# Shaping a minibinder against a bacterial N-acetyltransferase domain

Target sequence: MKSSKLKSLSRISTRSVYSGVAEVSIYIKQTERNKGIGKLLMSELIDLSEKNGFWTLQAGIFPENISSLKLHIKFGFREVGRREKLGKMNDQWRDDLLLERRSKLFN

Starting binder sequence: MEVVTDIVALAAARAPDGRWLVVFVDARGRRLTAHLTVPAPLPPPRSPREFLAQALRVLDGQEARRVDARGRVHRYEVANTERIDPRDFVVV

Backbone model:
């Protein structure tokens, strides 16, 4: 059995009622975009999450990242909301588009 | 178990259980994945560059897998040489 500290690294909360909710993120080498790698990783993430009892995945995406938005929607994420100036990158405030996927395997 | 060398990391993702999934290609052009356990108390990376630096440091000696067209899983040991510039990665 893995220690509990390994199980909680991507969870959105330590409260047990949200134990099956986690954040995911994907990083791709810029020269390797649009070659199916994002789809491969997303498929692996979803499979892993469902096998490990995660019923909801969340992702935060810059609204300007259209290709990322398309990828997440293709895999069943829905837009939940836009969080104003949530992040700061290179001294610039960035909005965060919150996406969420509810697995149909958990009822 | 076959050892793969001269790898090039193409992408990585943070999995919901706190592990990292890394996709890379070997010298033969095969796409492989590795599931990296991030040791606590290692802090979460703040950027793709920081993530890649952490992932590359733990990739050596890890088990990687390739799923072939028939769905069979092939397993490999990675011998990483860390010739990757993490500045080339962007968040998706």

The target is a bacterial protein containing an N-acetyltransferase domain. The binder's first strand pairs with the target strand spanning Ser25 to Lys29, and its C-terminal tail runs along the other side. Nearby, a target helix offers the nonpolar Ile37, Leu40, Leu41 and Leu45.

All structures and binding effects here are model predictions, not experimental findings. Each design makes one substitution in the working design, the best so far. Residues belong to the binder unless marked as the target's.

## The tail and the scaffold

Q: With Phe89 to Val, would predicted binding suffer, hold or improve?

A: It would suffer. In the tail, Phe89 rests against target Ile28 and Lys29, whereas valine only grazes that stretch. Arg14 and Ala15 also lose backbone hydrogen bonds to the target. Valine is probably too short to replace the ring, and phenylalanine stays.

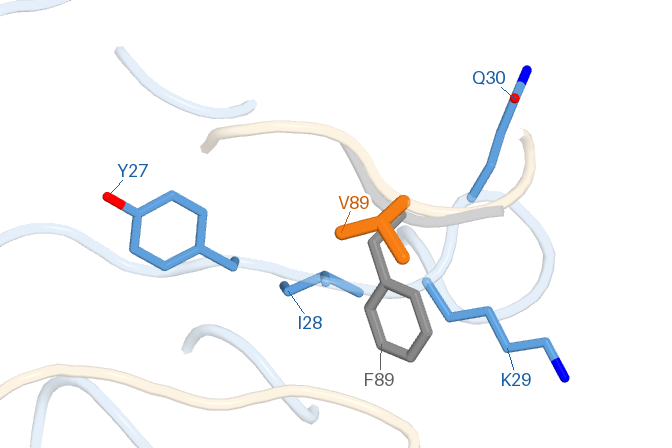
Phe89 to Val beside target Tyr27, Ile28, Lys29 and Gln30, with the old side chain gray, the new one orange and target residues blue. Dashes in these pictures mark polar contacts in a single prediction; the text follows the consensus of the predictions, so the two can differ.

Q: Does Val91 to Tyr raise predicted binding?

A: It doesn't; binding is about flat. Both tail residues lie against target Tyr27. Tyrosine adds contact with target Ser25 and hydrogen-bonds to the backbone of target Gly60, but the bond to target Asn65 disappears. The changes may cancel, and valine stays.

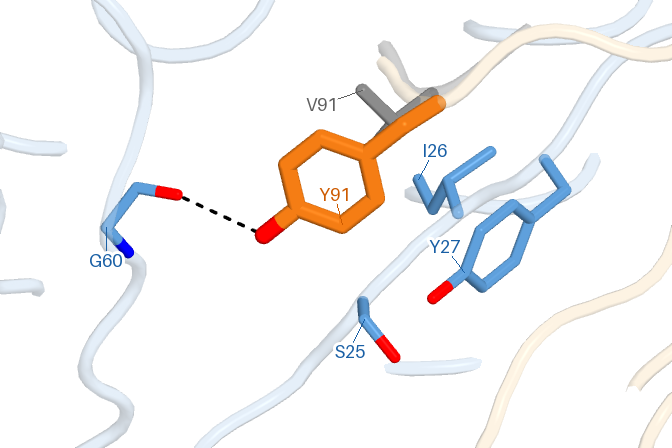
Val91 to Tyr near target Ser25, Ile26, Tyr27 and Gly60.

Q: With Phe51 to Arg, is modelled binding tightened or loosened?

A: Tightened, by the look of it. Either side chain at this helix position only brushes target Tyr27. Nearby Pro48 gains a backbone hydrogen bond to that tyrosine and Arg14 meets target Leu9, although Arg65 loses its salt bridge with target Glu44. The benefit may be indirect, through better seating of the helix. Arg51 joins the working design.

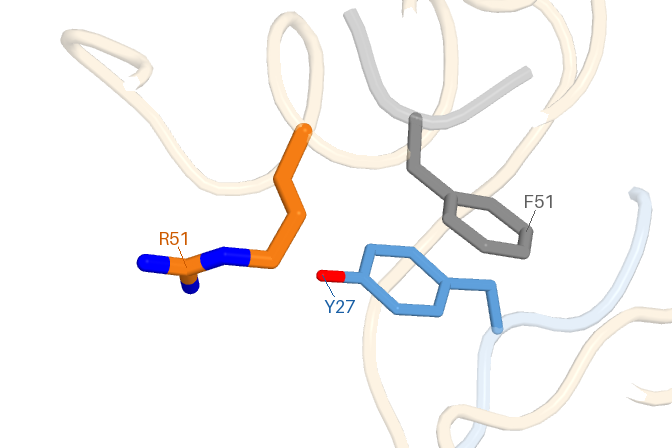
Phe51 to Arg beside target Tyr27.

Q: Does Ala64 to Val retain, exceed or fall short of the working design's predicted binding?

A: It falls far short. Neither residue, on the fourth strand, makes lasting contact with the target. Yet Pro48 and Val92 lose hydrogen bonds to target Tyr27 and Ser68, respectively. The branched side chain may crowd the binder's own fold, so alanine is kept.

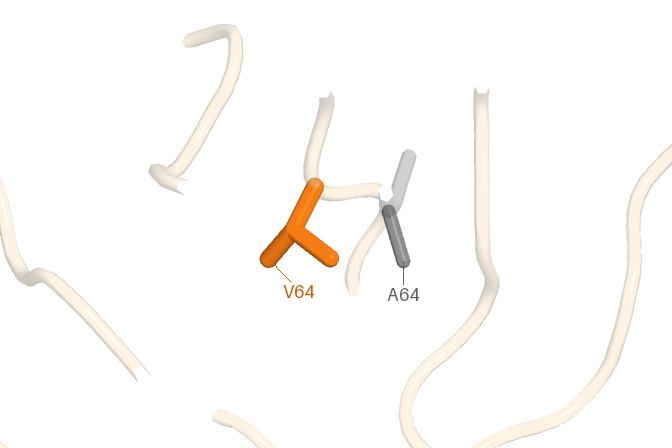
Ala64 to Val, with no target residue close enough to draw.

Q: Is predicted binding better after Phe89 to Met, or not?

A: It's worse. Methionine reaches the same target residues that phenylalanine now does: Tyr27, Ile28 and Lys29. However, neighbouring Val90 leaves target Arg33, and Pro48 loses its hydrogen bond. A flexible chain may brace the tail less well than a flat ring. Phe89 remains.

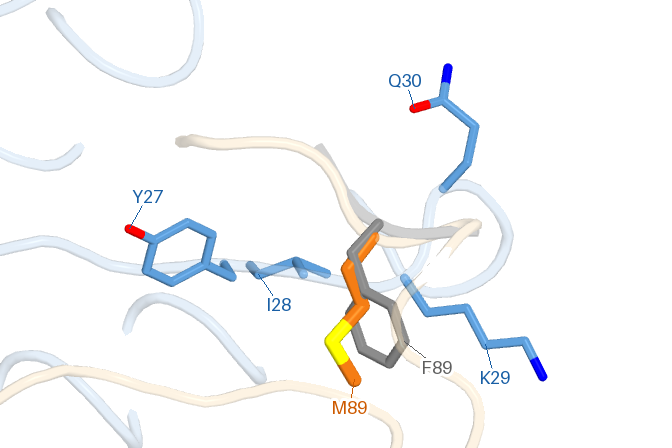
Phe89 to Met against target Tyr27, Ile28, Lys29 and Gln30.

Q: What's the predicted binding outcome of Val92 to Pro?

A: An improvement. The terminal valine hydrogen-bonds with target Ile26 and Ser68 and touches both, along with target Ile28. Proline gives these up and lies against target Ser25 and Tyr27, while Ala11 and Val23 gain contact with target Leu41 and Leu40, respectively. Its ring restricts the backbone, which may settle the tail in a better position. Pro92 joins Arg51 in the working design.

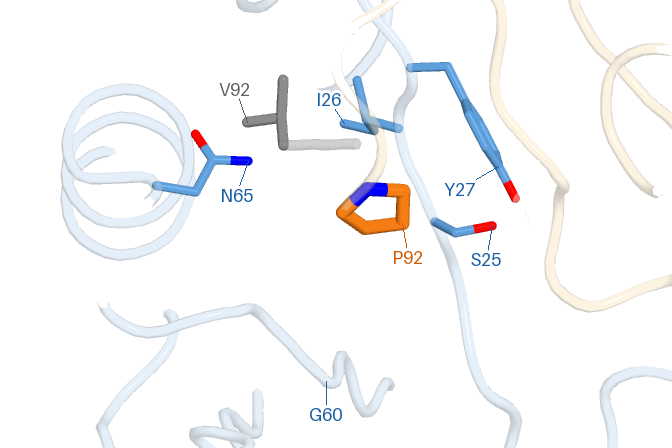
Val92 to Pro, with the old binder laid onto the new pose, near target Ser25, Ile26, Tyr27, Gly60 and Asn65.

## The paired strands and their surroundings

Q: With Leu10 to Ile, would predicted binding suffer, hold or improve?

A: It would suffer. Both first-strand residues pair with the backbone of target Lys29 and touch target Glu32 and Ile37. Elsewhere, Ala11, Asp17 and Val23 lose contact with target Leu41, Phe54 and Leu40, respectively. Branching nearer the backbone may shift the strand, so leucine stays.

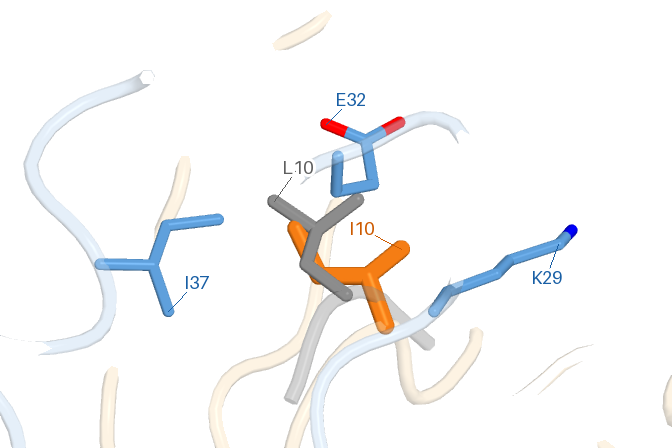
Leu10 to Ile near target Lys29, Glu32 and Ile37.

Q: Does Val22 to Ile raise predicted binding?

A: No, it stays roughly level. This second-strand position has no consistent target contact with either residue. Asp17 and Val23 lose the same contacts as in the previous design, so those losses alone need not be costly. Valine is retained.

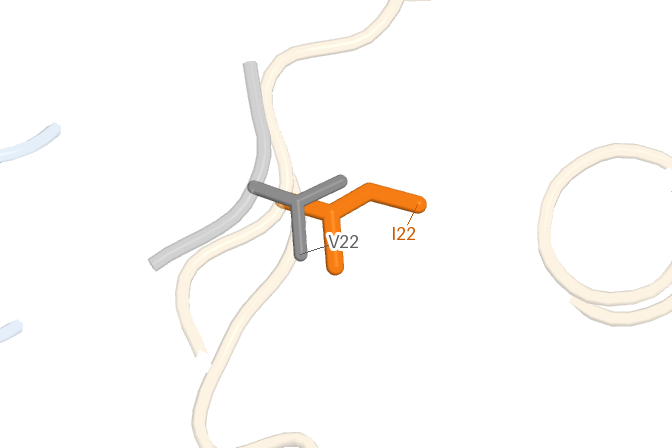
Val22 to Ile, with no target residue near enough to show.

Q: With Leu52 to Val, is modelled binding tightened or loosened?

A: Greatly loosened, it appears. Both residues touch target Tyr27 from the helix, but Ala11 and Leu21 come away from target Leu41, and Asp17 from target Phe54. Valine is shorter and less suited to helices, which may disturb the support for the binding face. Leucine is kept.

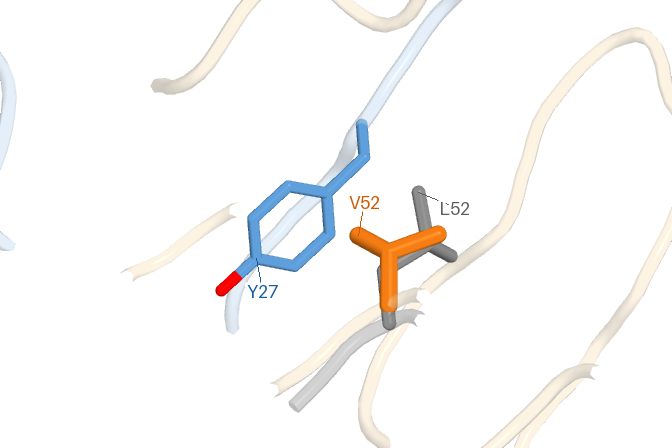
Leu52 to Val beside target Tyr27.

Q: Does Arg14 to Glu retain, exceed or fall short of the working design's predicted binding?

A: It falls short. The first strand's backbone pairing with target Ser25 survives, but glutamate lacks arginine's contact with target Leu9, and adjacent Ala13 leaves target Leu45. New contacts at Pro16 and Leu21 do not compensate. Shorter reach or reversed charge could be responsible, and arginine stays.

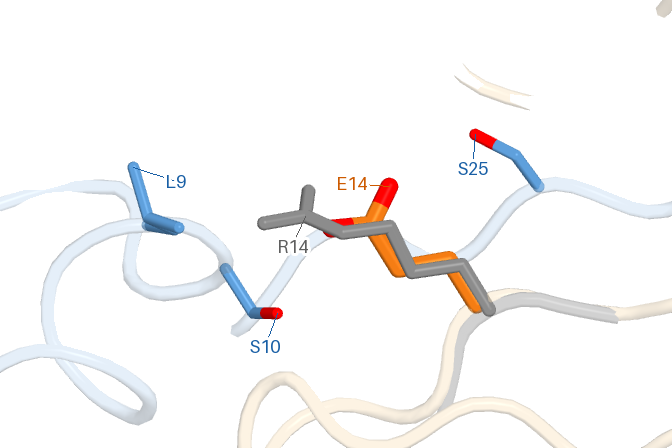
Arg14 to Glu near target Leu9, Ser10 and Ser25.

Q: Is predicted binding better after Thr5 to Ser, or not?

A: It is essentially unchanged. Neither small polar residue in this N-terminal loop holds on to the target. Gly18 gains a backbone hydrogen bond to target Ser10 without evident benefit, and threonine remains.

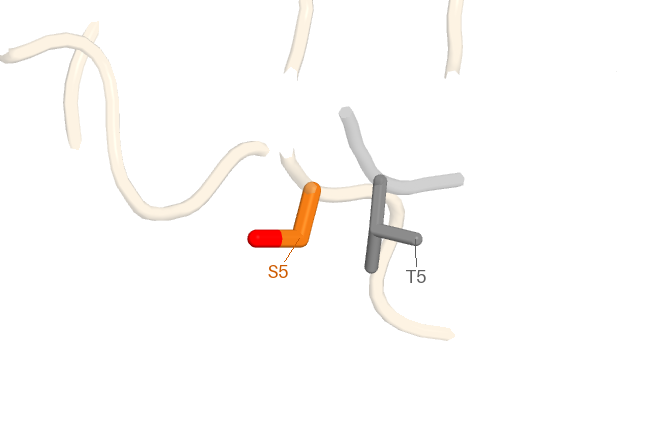
Thr5 to Ser, with no target residue within drawing range.

Q: What's the predicted binding outcome of Arg19 to Lys?

A: No meaningful shift. On the second strand, lysine leans on target Leu48, which arginine only skims, while Arg14 loses contact with target Leu9. Both side chains are long and positive, which may make them interchangeable here. Arginine stays.

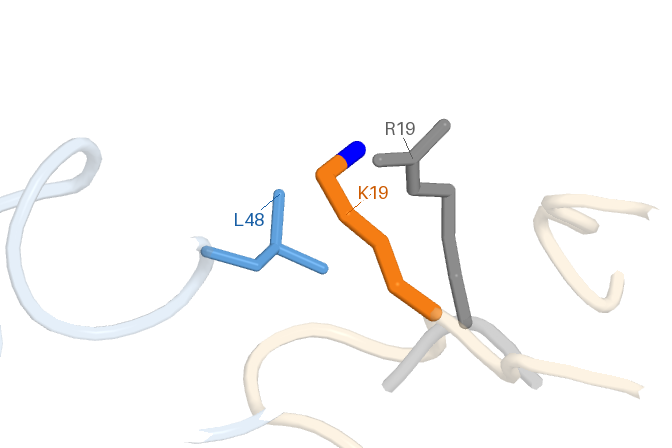
Arg19 to Lys beside target Leu48.

## Around target Tyr27 and Lys29

Q: With Asp88 to Leu, would predicted binding suffer, hold or improve?

A: It would suffer badly. Both tail residues touch target Lys29 and pair with the backbone of target Gln30. Farther off, Leu21 and Val23 lose contact with target Leu41 and Leu40, respectively. A negative charge may suit the neighbouring lysine, though no salt bridge is seen. Aspartate is retained.

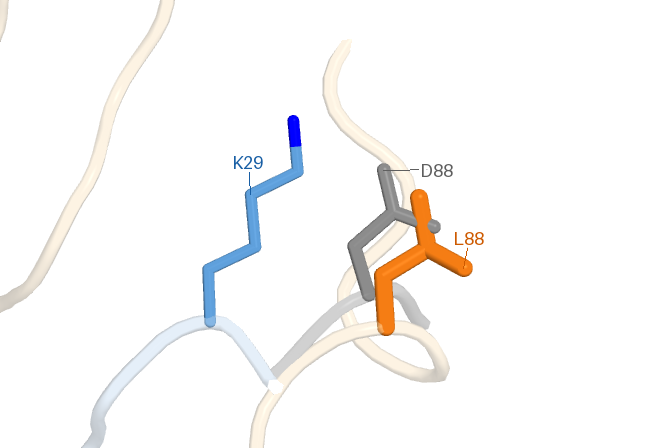
Asp88 to Leu beside target Lys29.

Q: Does Phe89 to Leu raise predicted binding?

A: It doesn't; it lowers it sharply. Leucine keeps contact with target Tyr27 and Lys29 but misses target Ile28. Asp88, Val91 and Pro48 all lose backbone hydrogen bonds to the target. Together with the valine and methionine results, this suggests that the ring's shape matters beyond being nonpolar. Phe89 stays.

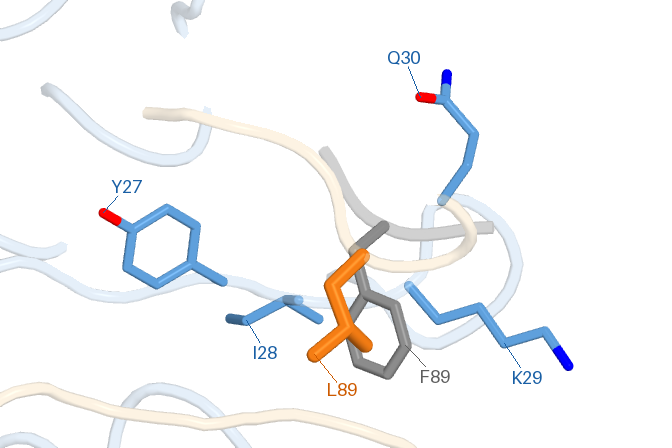
Phe89 to Leu near target Tyr27, Ile28, Lys29 and Gln30.

Q: With Pro48 to Leu, is modelled binding tightened or loosened?

A: Much loosened, by the look of it. From the helix, proline both nestles against target Tyr27 and makes a backbone hydrogen bond to it. Leucine loses the bond and scarcely reaches the ring, and Leu21 leaves target Leu41. Proline's compact, fixed shape probably sets the local geometry, and it is kept.

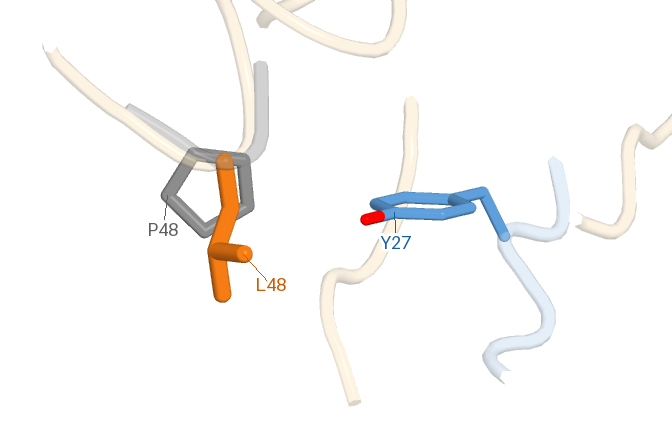
Pro48 to Leu beside target Tyr27.

Q: Does Pro48 to Phe retain, exceed or fall short of the working design's predicted binding?

A: It falls far short. Phenylalanine does lie against target Tyr27, but the hydrogen bond is gone, as is Leu52's contact with that tyrosine. Ala13 and Leu21 also lose contacts on the target helix. As with leucine, a larger side chain seems unable to reproduce proline's fit, so Pro48 remains.

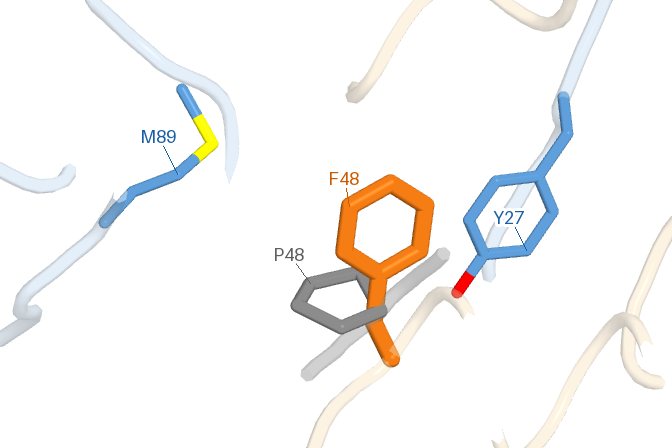
Pro48 to Phe near target Tyr27 and Met89.

## The whole interface

The best design overall carries Phe51 to Arg and Val92 to Pro. It is predicted to bind far better than the starting binder, and its modelled interface is a confident one.

Final binder sequence: MEVVTDIVALAAARAPDGRWLVVFVDARGRRLTAHLTVPAPLPPPRSPRERLAQALRVLDGQEARRVDARGRVHRYEVANTERIDPRDFVVP

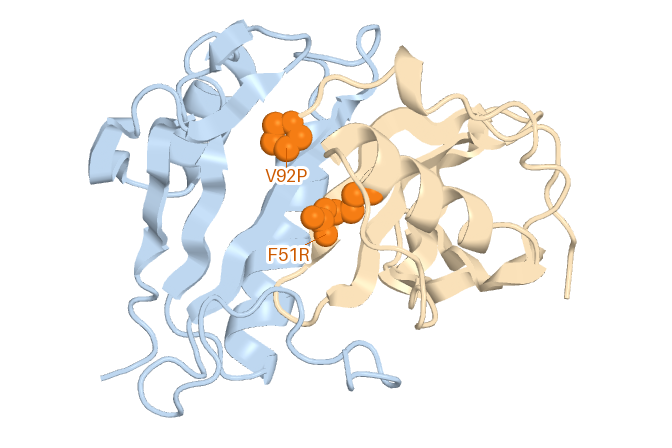
The final complex, with the target pale blue, the binder pale orange and the side chains that differ from the start as orange spheres.

The predictions favor a binder that grips the target strand from both sides. Leu10, Ala12 and Arg14 pair with the backbone of target Lys29, Tyr27 and Ser25, while Asp88 and Val90 pair with target Gln30 and Ile28. Nonpolar Ala11, Ala13, Leu21 and Val23 cover the target helix, and Pro16 sits among target Val24, Leu48, Phe54 and Leu57, though these positions are not varied here.

Around target Tyr27, the predictions favor a compact proline at binder position 48, leucine at 52, an aromatic ring at 89 and proline at 92, with arginine preferred to phenylalanine at 51. They also favor leucine at 10, arginine at 14, aspartate at 88 and a small alanine at 64. Positions 5, 19, 22 and 91 tolerate the substitutions tried.

The changes they disfavor are larger side chains at 48 or 64, branching near the backbone at 10 or 52, glutamate at 14, leucine at 88 and non-aromatic replacements at 89.